Engineer: The target is the bacterial protein YaeQ, with this sequence: MAPKATVYKVTLQIADMDRGYYHDHQLTLAQHPSETDSRMMIRLLAFAMNASESLEFSKGLCVEDEPELWEKSLVGDIELWIEFGQSDEKWLRKASGRSKQVQLFAYGGRAVPIWWQQNEKALERYKNLKVWNVPEEAVKQMGDLVTRNMELQYNISDGEIWLSSDLGSVQFTPEILKLSV

The starting design is a 93-residue minibinder: SREAEEFLLRFIDYMLRLFRKFYREVKELPEGDQRILRRNVEKVRRSFEETVRVKRGEGFSKAQWNRVFAEQTKKLAAVLKDLRERIREERRR

Where does it sit?

Analyst: On a patch of strands and loops, where binder helices 1 and 3 cover the target's W162, M17 and Y22 and pair with its acidic D158 and E160. Every structure and binding effect here is inferred by computation, not observed.

Engineer: Take the start as our reference, the best design so far. Classify the effect on affinity of binder replacements F to T at position 7 and R to Y at position 84.

Analyst: Strongly detrimental, by prediction. F7 rests against the target's W162, and R84 hydrogen-bonds to its M17 backbone. The variant cannot be placed reliably, and neither replacement can be blamed alone.

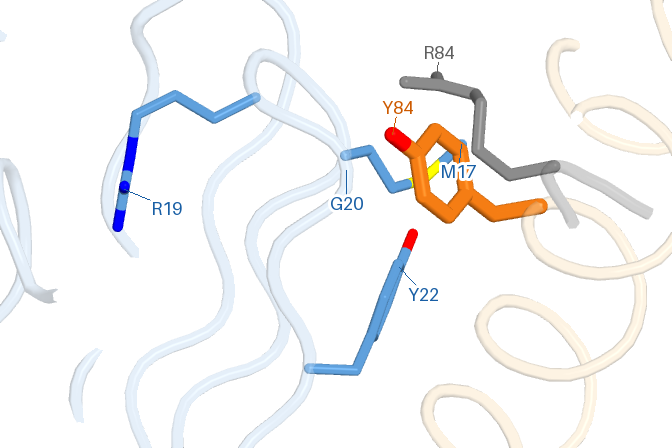
R to Y at position 84, with the old side chain gray, the new one orange, and target M17, R19, G20 and Y22 blue. Each close-up shows one of several predicted models, with close polar atoms joined by dashes; a bond that most other predictions lack is treated as absent in the text.

Engineer: Does A to E at position 70 bind more tightly or more loosely?

Analyst: More loosely, in the model. The A70 backbone hydrogen-bonds to target Q153. The glutamate's placement is uncertain, but a charge may be hard to accommodate there.

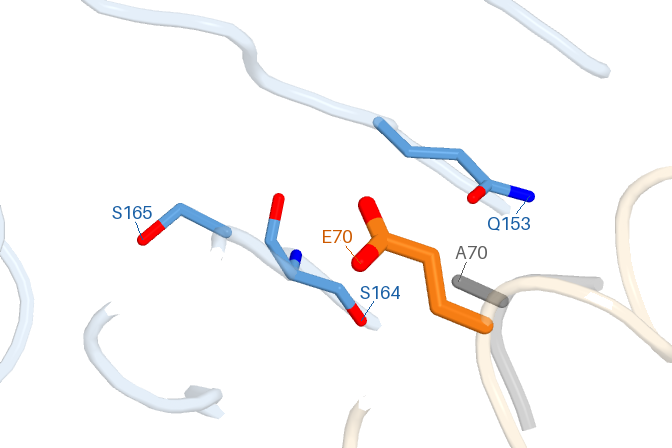
A to E at position 70, overlaid on the earlier pose beside target Q153, S164 and S165.

Engineer: Does L to D at position 80 enhance affinity?

Analyst: No, predicted affinity is comparable, so the reference stays. Leucine's packing on target M17 gives way to packing and a hydrogen bond with target Y22, while binder K21 gains a salt bridge to target D18. These changes may offset each other.

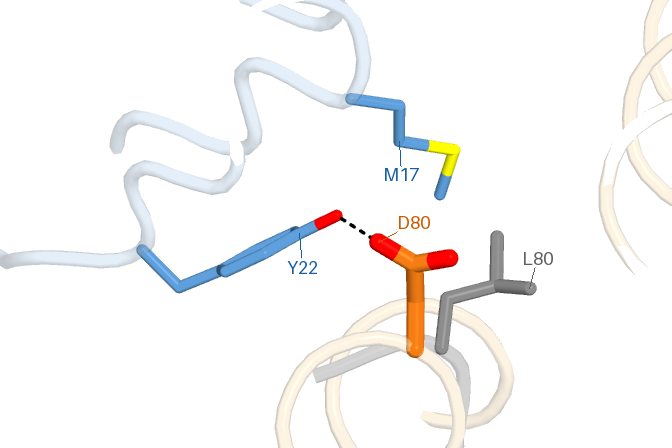
L to D at position 80, with target M17 and Y22.

Engineer: True or false: F to L at position 7 with K to R at position 21 would favor binding.

Analyst: False; the pair is expected to disfavor it. It alters both the ring against target W162 and the lysine paired with target D158. Without a dependable pose, the cause stays open.

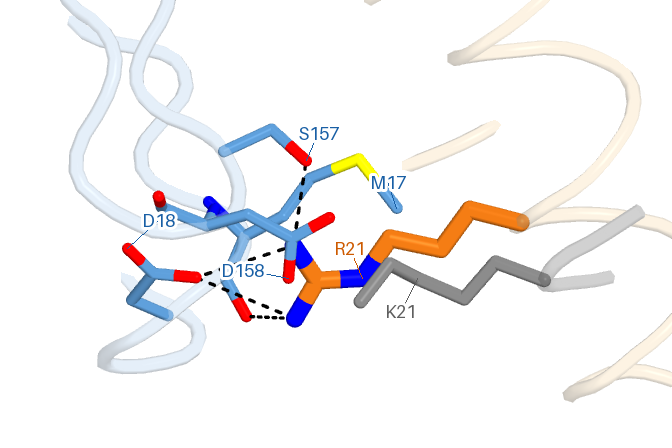
K to R at position 21, near target M17, D18 and D158.

Engineer: With L to F at position 18 and L to I at position 80, is the binder less sticky?

Analyst: Yes, less sticky as modelled. Both leucines lie against target M17. Shape may matter as well as hydrophobicity, but the new contacts are unresolved.

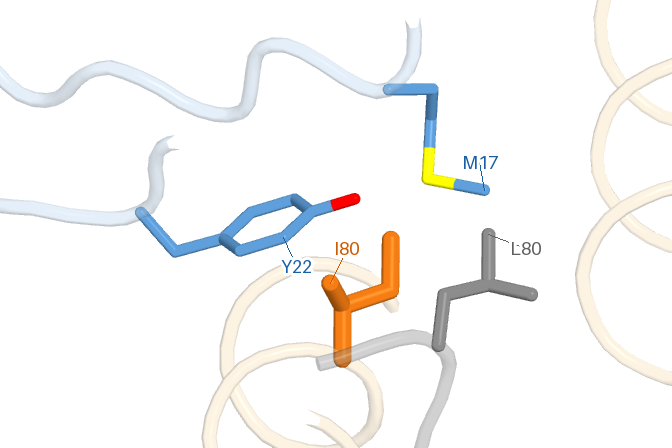
L to I at position 80, with target M17 and Y22.

Engineer: Classify F to I at position 11 with R to K at position 17.

Analyst: Neutral in the prediction, and neither is kept. I11 packs against target W162, which F11 only grazes, while K17 loses arginine's salt bridge to target E160.

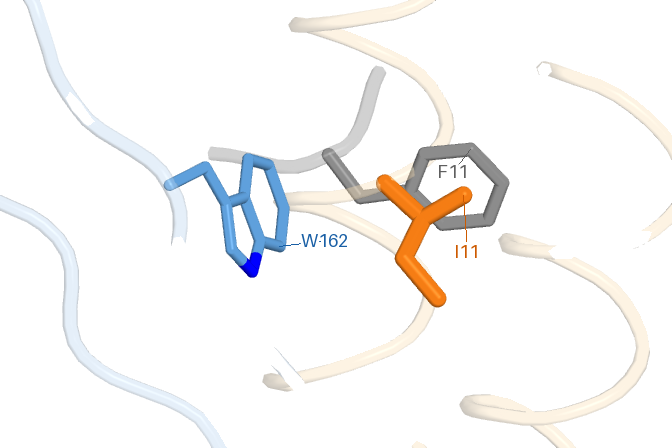
F to I at position 11, beside target W162.

Engineer: Is binding tighter or looser with Y to F at position 14?

Analyst: Predicted to be tighter, making this the reference. The ring keeps its packing on target N155, S157 and W162 and adds E160. Removing the hydroxyl probably spares the cost of burying a polar group.

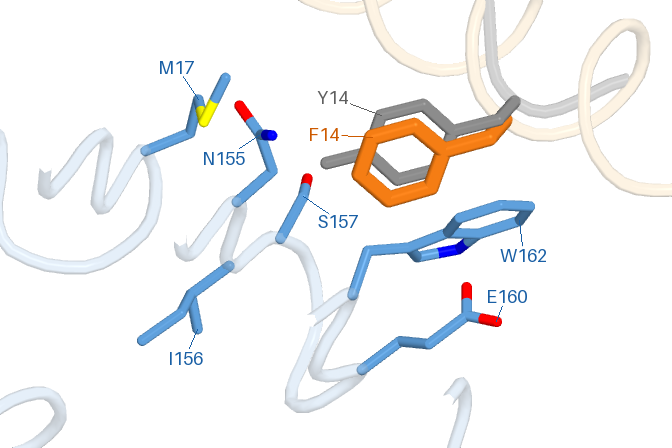
Y to F at position 14, among target N155, S157, E160 and W162.

Engineer: Does L to F at position 80 with R to L at position 84 enhance affinity?

Analyst: Yes, computed affinity rises, and both carry forward. F80 retains contact with target M17 and Y22, and L84 adds target Y22 to arginine's contact with G20. Fuller hydrophobic cover may explain the pair's gain. Elsewhere, binder R17 gains a salt bridge to target D158, and binder A77 eases off Y22.

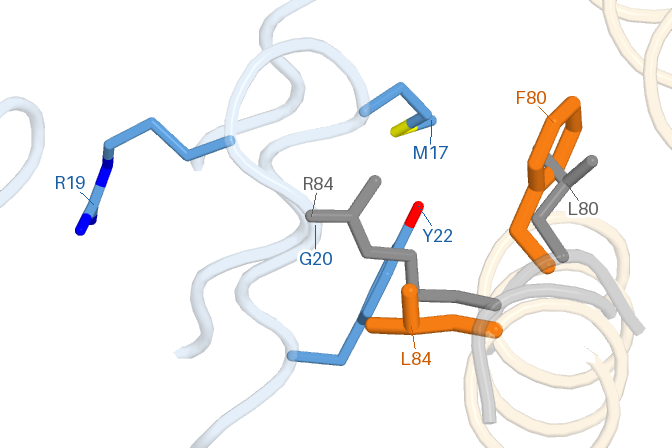
L to F at position 80 and R to L at position 84, with target M17, G20 and Y22.

Engineer: True or false: A to R at position 77 would favor binding.

Analyst: False; modelled binding falls sharply. Alanine only brushes target A15 and Y22. Arginine packs on both, bonds to the target's I14 backbone and pairs with its D24. However, binder N66 and T73 lose hydrogen bonds to target G168 and N155, suggesting that the bulk unsettles helix 3.

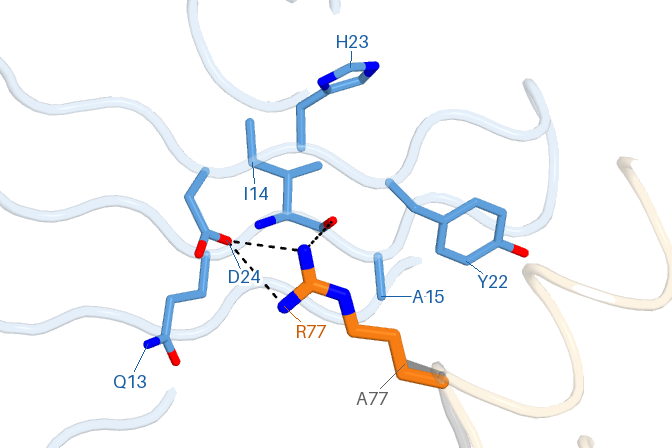
A to R at position 77, near target I14, A15, Y22 and D24.

Engineer: Does R to L at position 10 make the binder less sticky?

Analyst: Yes, much less, by prediction. Arginine lies against target W162 and Q171, whereas leucine keeps only W162, so reach may matter. Binder R17 also loses its bridge to target D158.

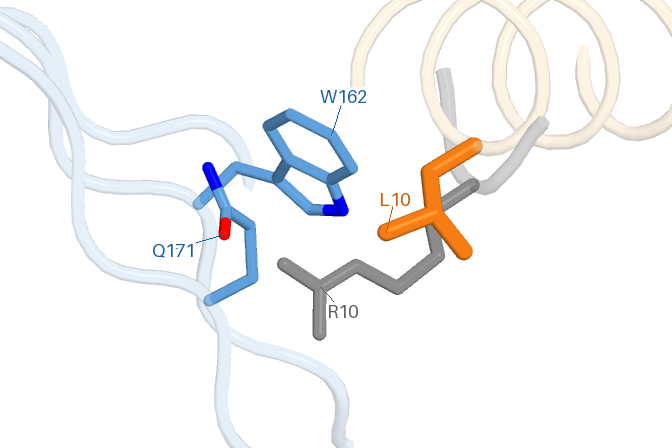
R to L at position 10, with target W162 and Q171.

Engineer: Is A to I at position 70 enhancing, neutral or detrimental?

Analyst: Strongly enhancing in the model, and it becomes the reference. Alanine by now scarcely reaches target Q153. Isoleucine bonds to it through the backbone and packs against target S164 and S165, plausibly filling a gap. Binder F7 and N66 gain contacts with target S169, N66 gives up its bond to target G168, and binder K21 takes over target D158 from R17.

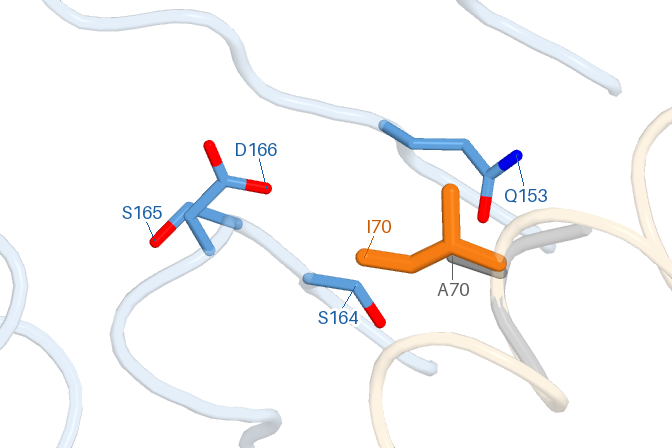
A to I at position 70, with target Q153, S164 and S165.

Engineer: Does N to Q at position 66 tighten or loosen binding?

Analyst: It is predicted to loosen it greatly. Asparagine hydrogen-bonds to the backbones of target S165 and S169. Glutamine keeps another bond to S169 but loses those two, perhaps because it is one carbon too long. Binder F7 and F14 also lose some packing.

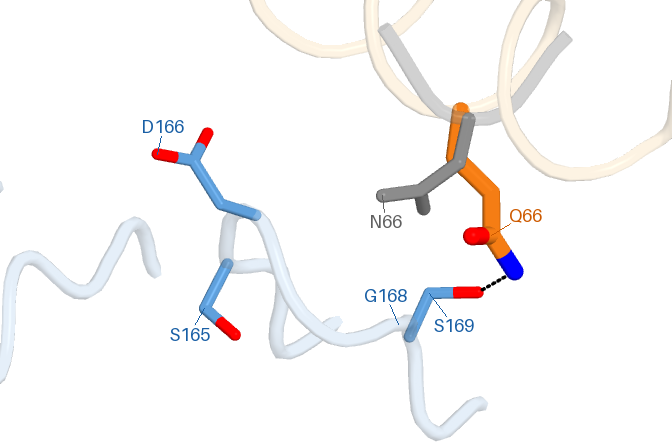
N to Q at position 66, near target S165, G168 and S169.

Engineer: Does F to Y at position 14 enhance affinity over this reference?

Analyst: No, computed affinity is greatly diminished. The binder shifts, and tyrosine holds none of phenylalanine's contacts with target N155, S157, E160 and W162. This agrees with the earlier round: the hydroxyl seems unwelcome.

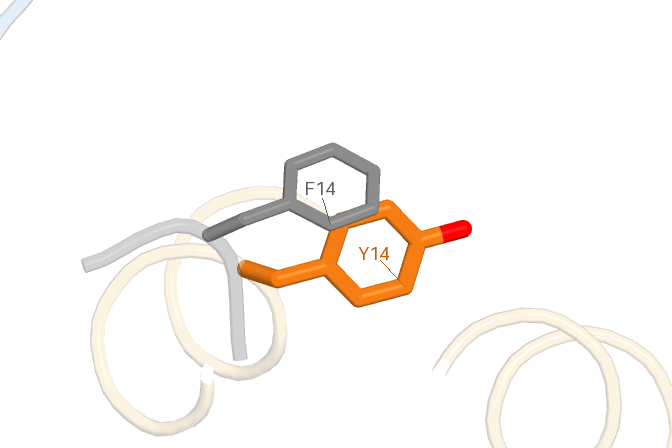
F to Y at position 14, with the old binder overlaid on the new pose and no target residue close enough to draw.

Engineer: True or false: F to I at position 11, alone, would favor binding.

Analyst: False; it is expected to disfavor binding heavily. Isoleucine again makes more contact with target W162, but binder N66, I70 and R88 lose hydrogen bonds to target S169, Q153 and G20. The earlier neutral round had a second replacement and a different reference, so context seems to matter.

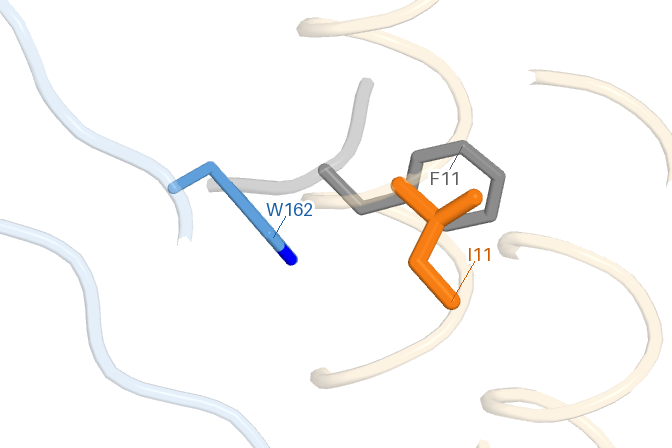
F to I at position 11, next to target W162.

Engineer: With F to P at position 7 and K to E at position 21, does stickiness drop?

Analyst: Yes, steeply, in the prediction. F7 touches target W162 and S169, and K21 meets target M17 and D158. No trustworthy pose emerges; proline could distort the helix, and glutamate could repel D158.

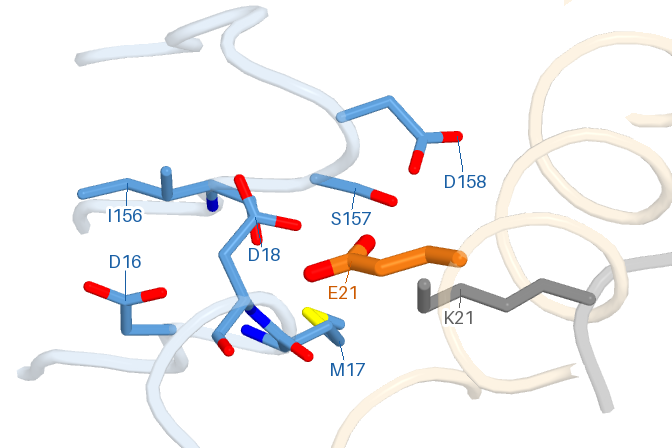
K to E at position 21, overlaid on the earlier pose near target M17, D18 and D158.

Engineer: Classify F to R at position 14.

Analyst: Highly detrimental, as computed. Arginine still touches target W162, hydrogen-bonds to its N155 and pairs with its E160, but these polar links apparently cannot replace the ring's packing. Binder F7, K21 and N66 lose contacts too.

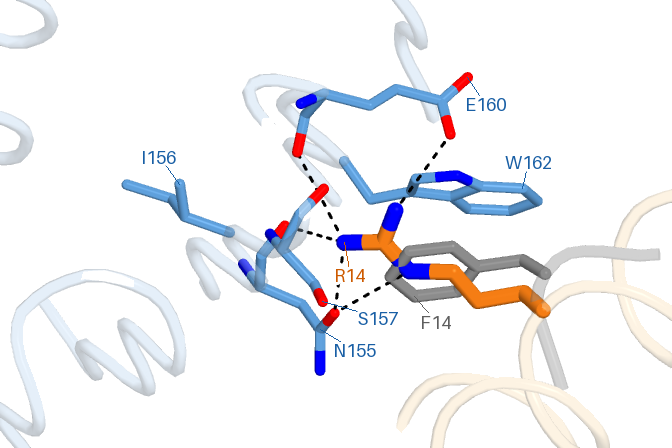
F to R at position 14, among target N155, E160 and W162.

Engineer: Is binding tighter or looser with R to Y at position 10 and N to L at position 66?

Analyst: Far looser, by prediction. R10 lies on target W162, and leucine's side chain cannot make N66's hydrogen bonds to target S165 and S169. That loss could contribute, but the pose is uncertain and the two effects cannot be separated.

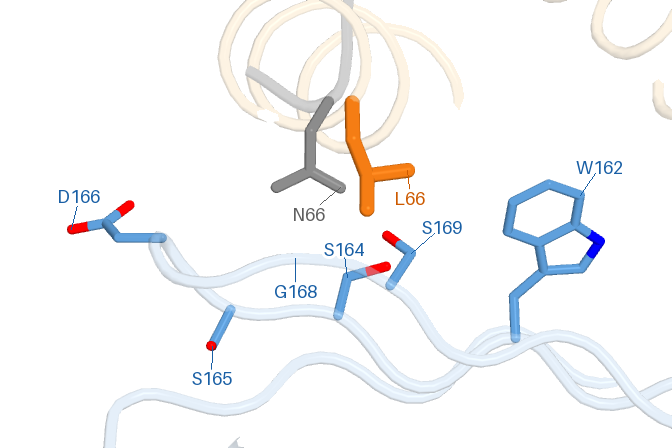
N to L at position 66, overlaid on the earlier pose near target S165, G168 and S169.

Engineer: Does K to M at position 21 enhance affinity?

Analyst: No, modelled affinity is much diminished. Lysine both leans on target M17 and pairs with target D158. Methionine has similar length but no charge, which points to the salt bridge, though no reliable structure confirms it.

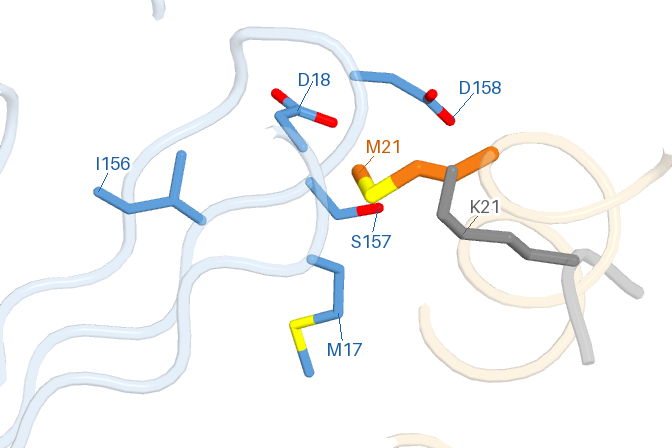
K to M at position 21, overlaid on the earlier pose beside target M17 and D158.

Engineer: Which design is best overall?

Analyst: The one combining Y to F at position 14, A to I at position 70, L to F at position 80 and R to L at position 84. It is predicted to bind far better than the start, with a confidently modelled interface.

Its sequence is: SREAEEFLLRFIDFMLRLFRKFYREVKELPEGDQRILRRNVEKVRRSFEETVRVKRGEGFSKAQWNRVFIEQTKKLAAVFKDLLERIREERRR

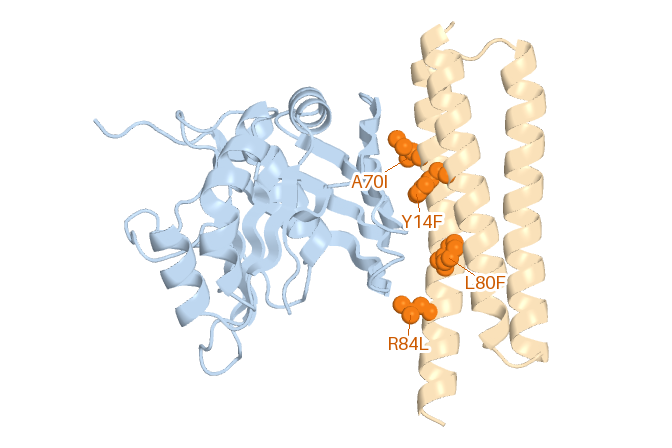
The final complex, with the target pale blue, the binder pale orange and side chains that differ from the start as orange spheres.

Engineer: What does this target want from a binder?

Analyst: The predictions favor hydrophobic cover held in place by specific polar contacts. Binder F7, R10, F14 and F69 surround target W162, with a plain phenyl ring preferred at 14 and arginine's reach at 10. Binder L18, F80 and L84 cover the target's M17 and Y22 patch, while nonpolar I70 fits against its S164 and S165. Positive R17 and K21 on the binder meet target E160 and D158, and the binder's short, polar N66 and T73 supply hydrogen bonds.

The predictions disfavor a hydroxyl or charge at binder position 14, glutamate at 70, a longer amide at 66 and loss of the charge at 21. They also caution against arginine at 77 and, in the final design, isoleucine at 11, both of which add local contact while hydrogen bonds are lost elsewhere.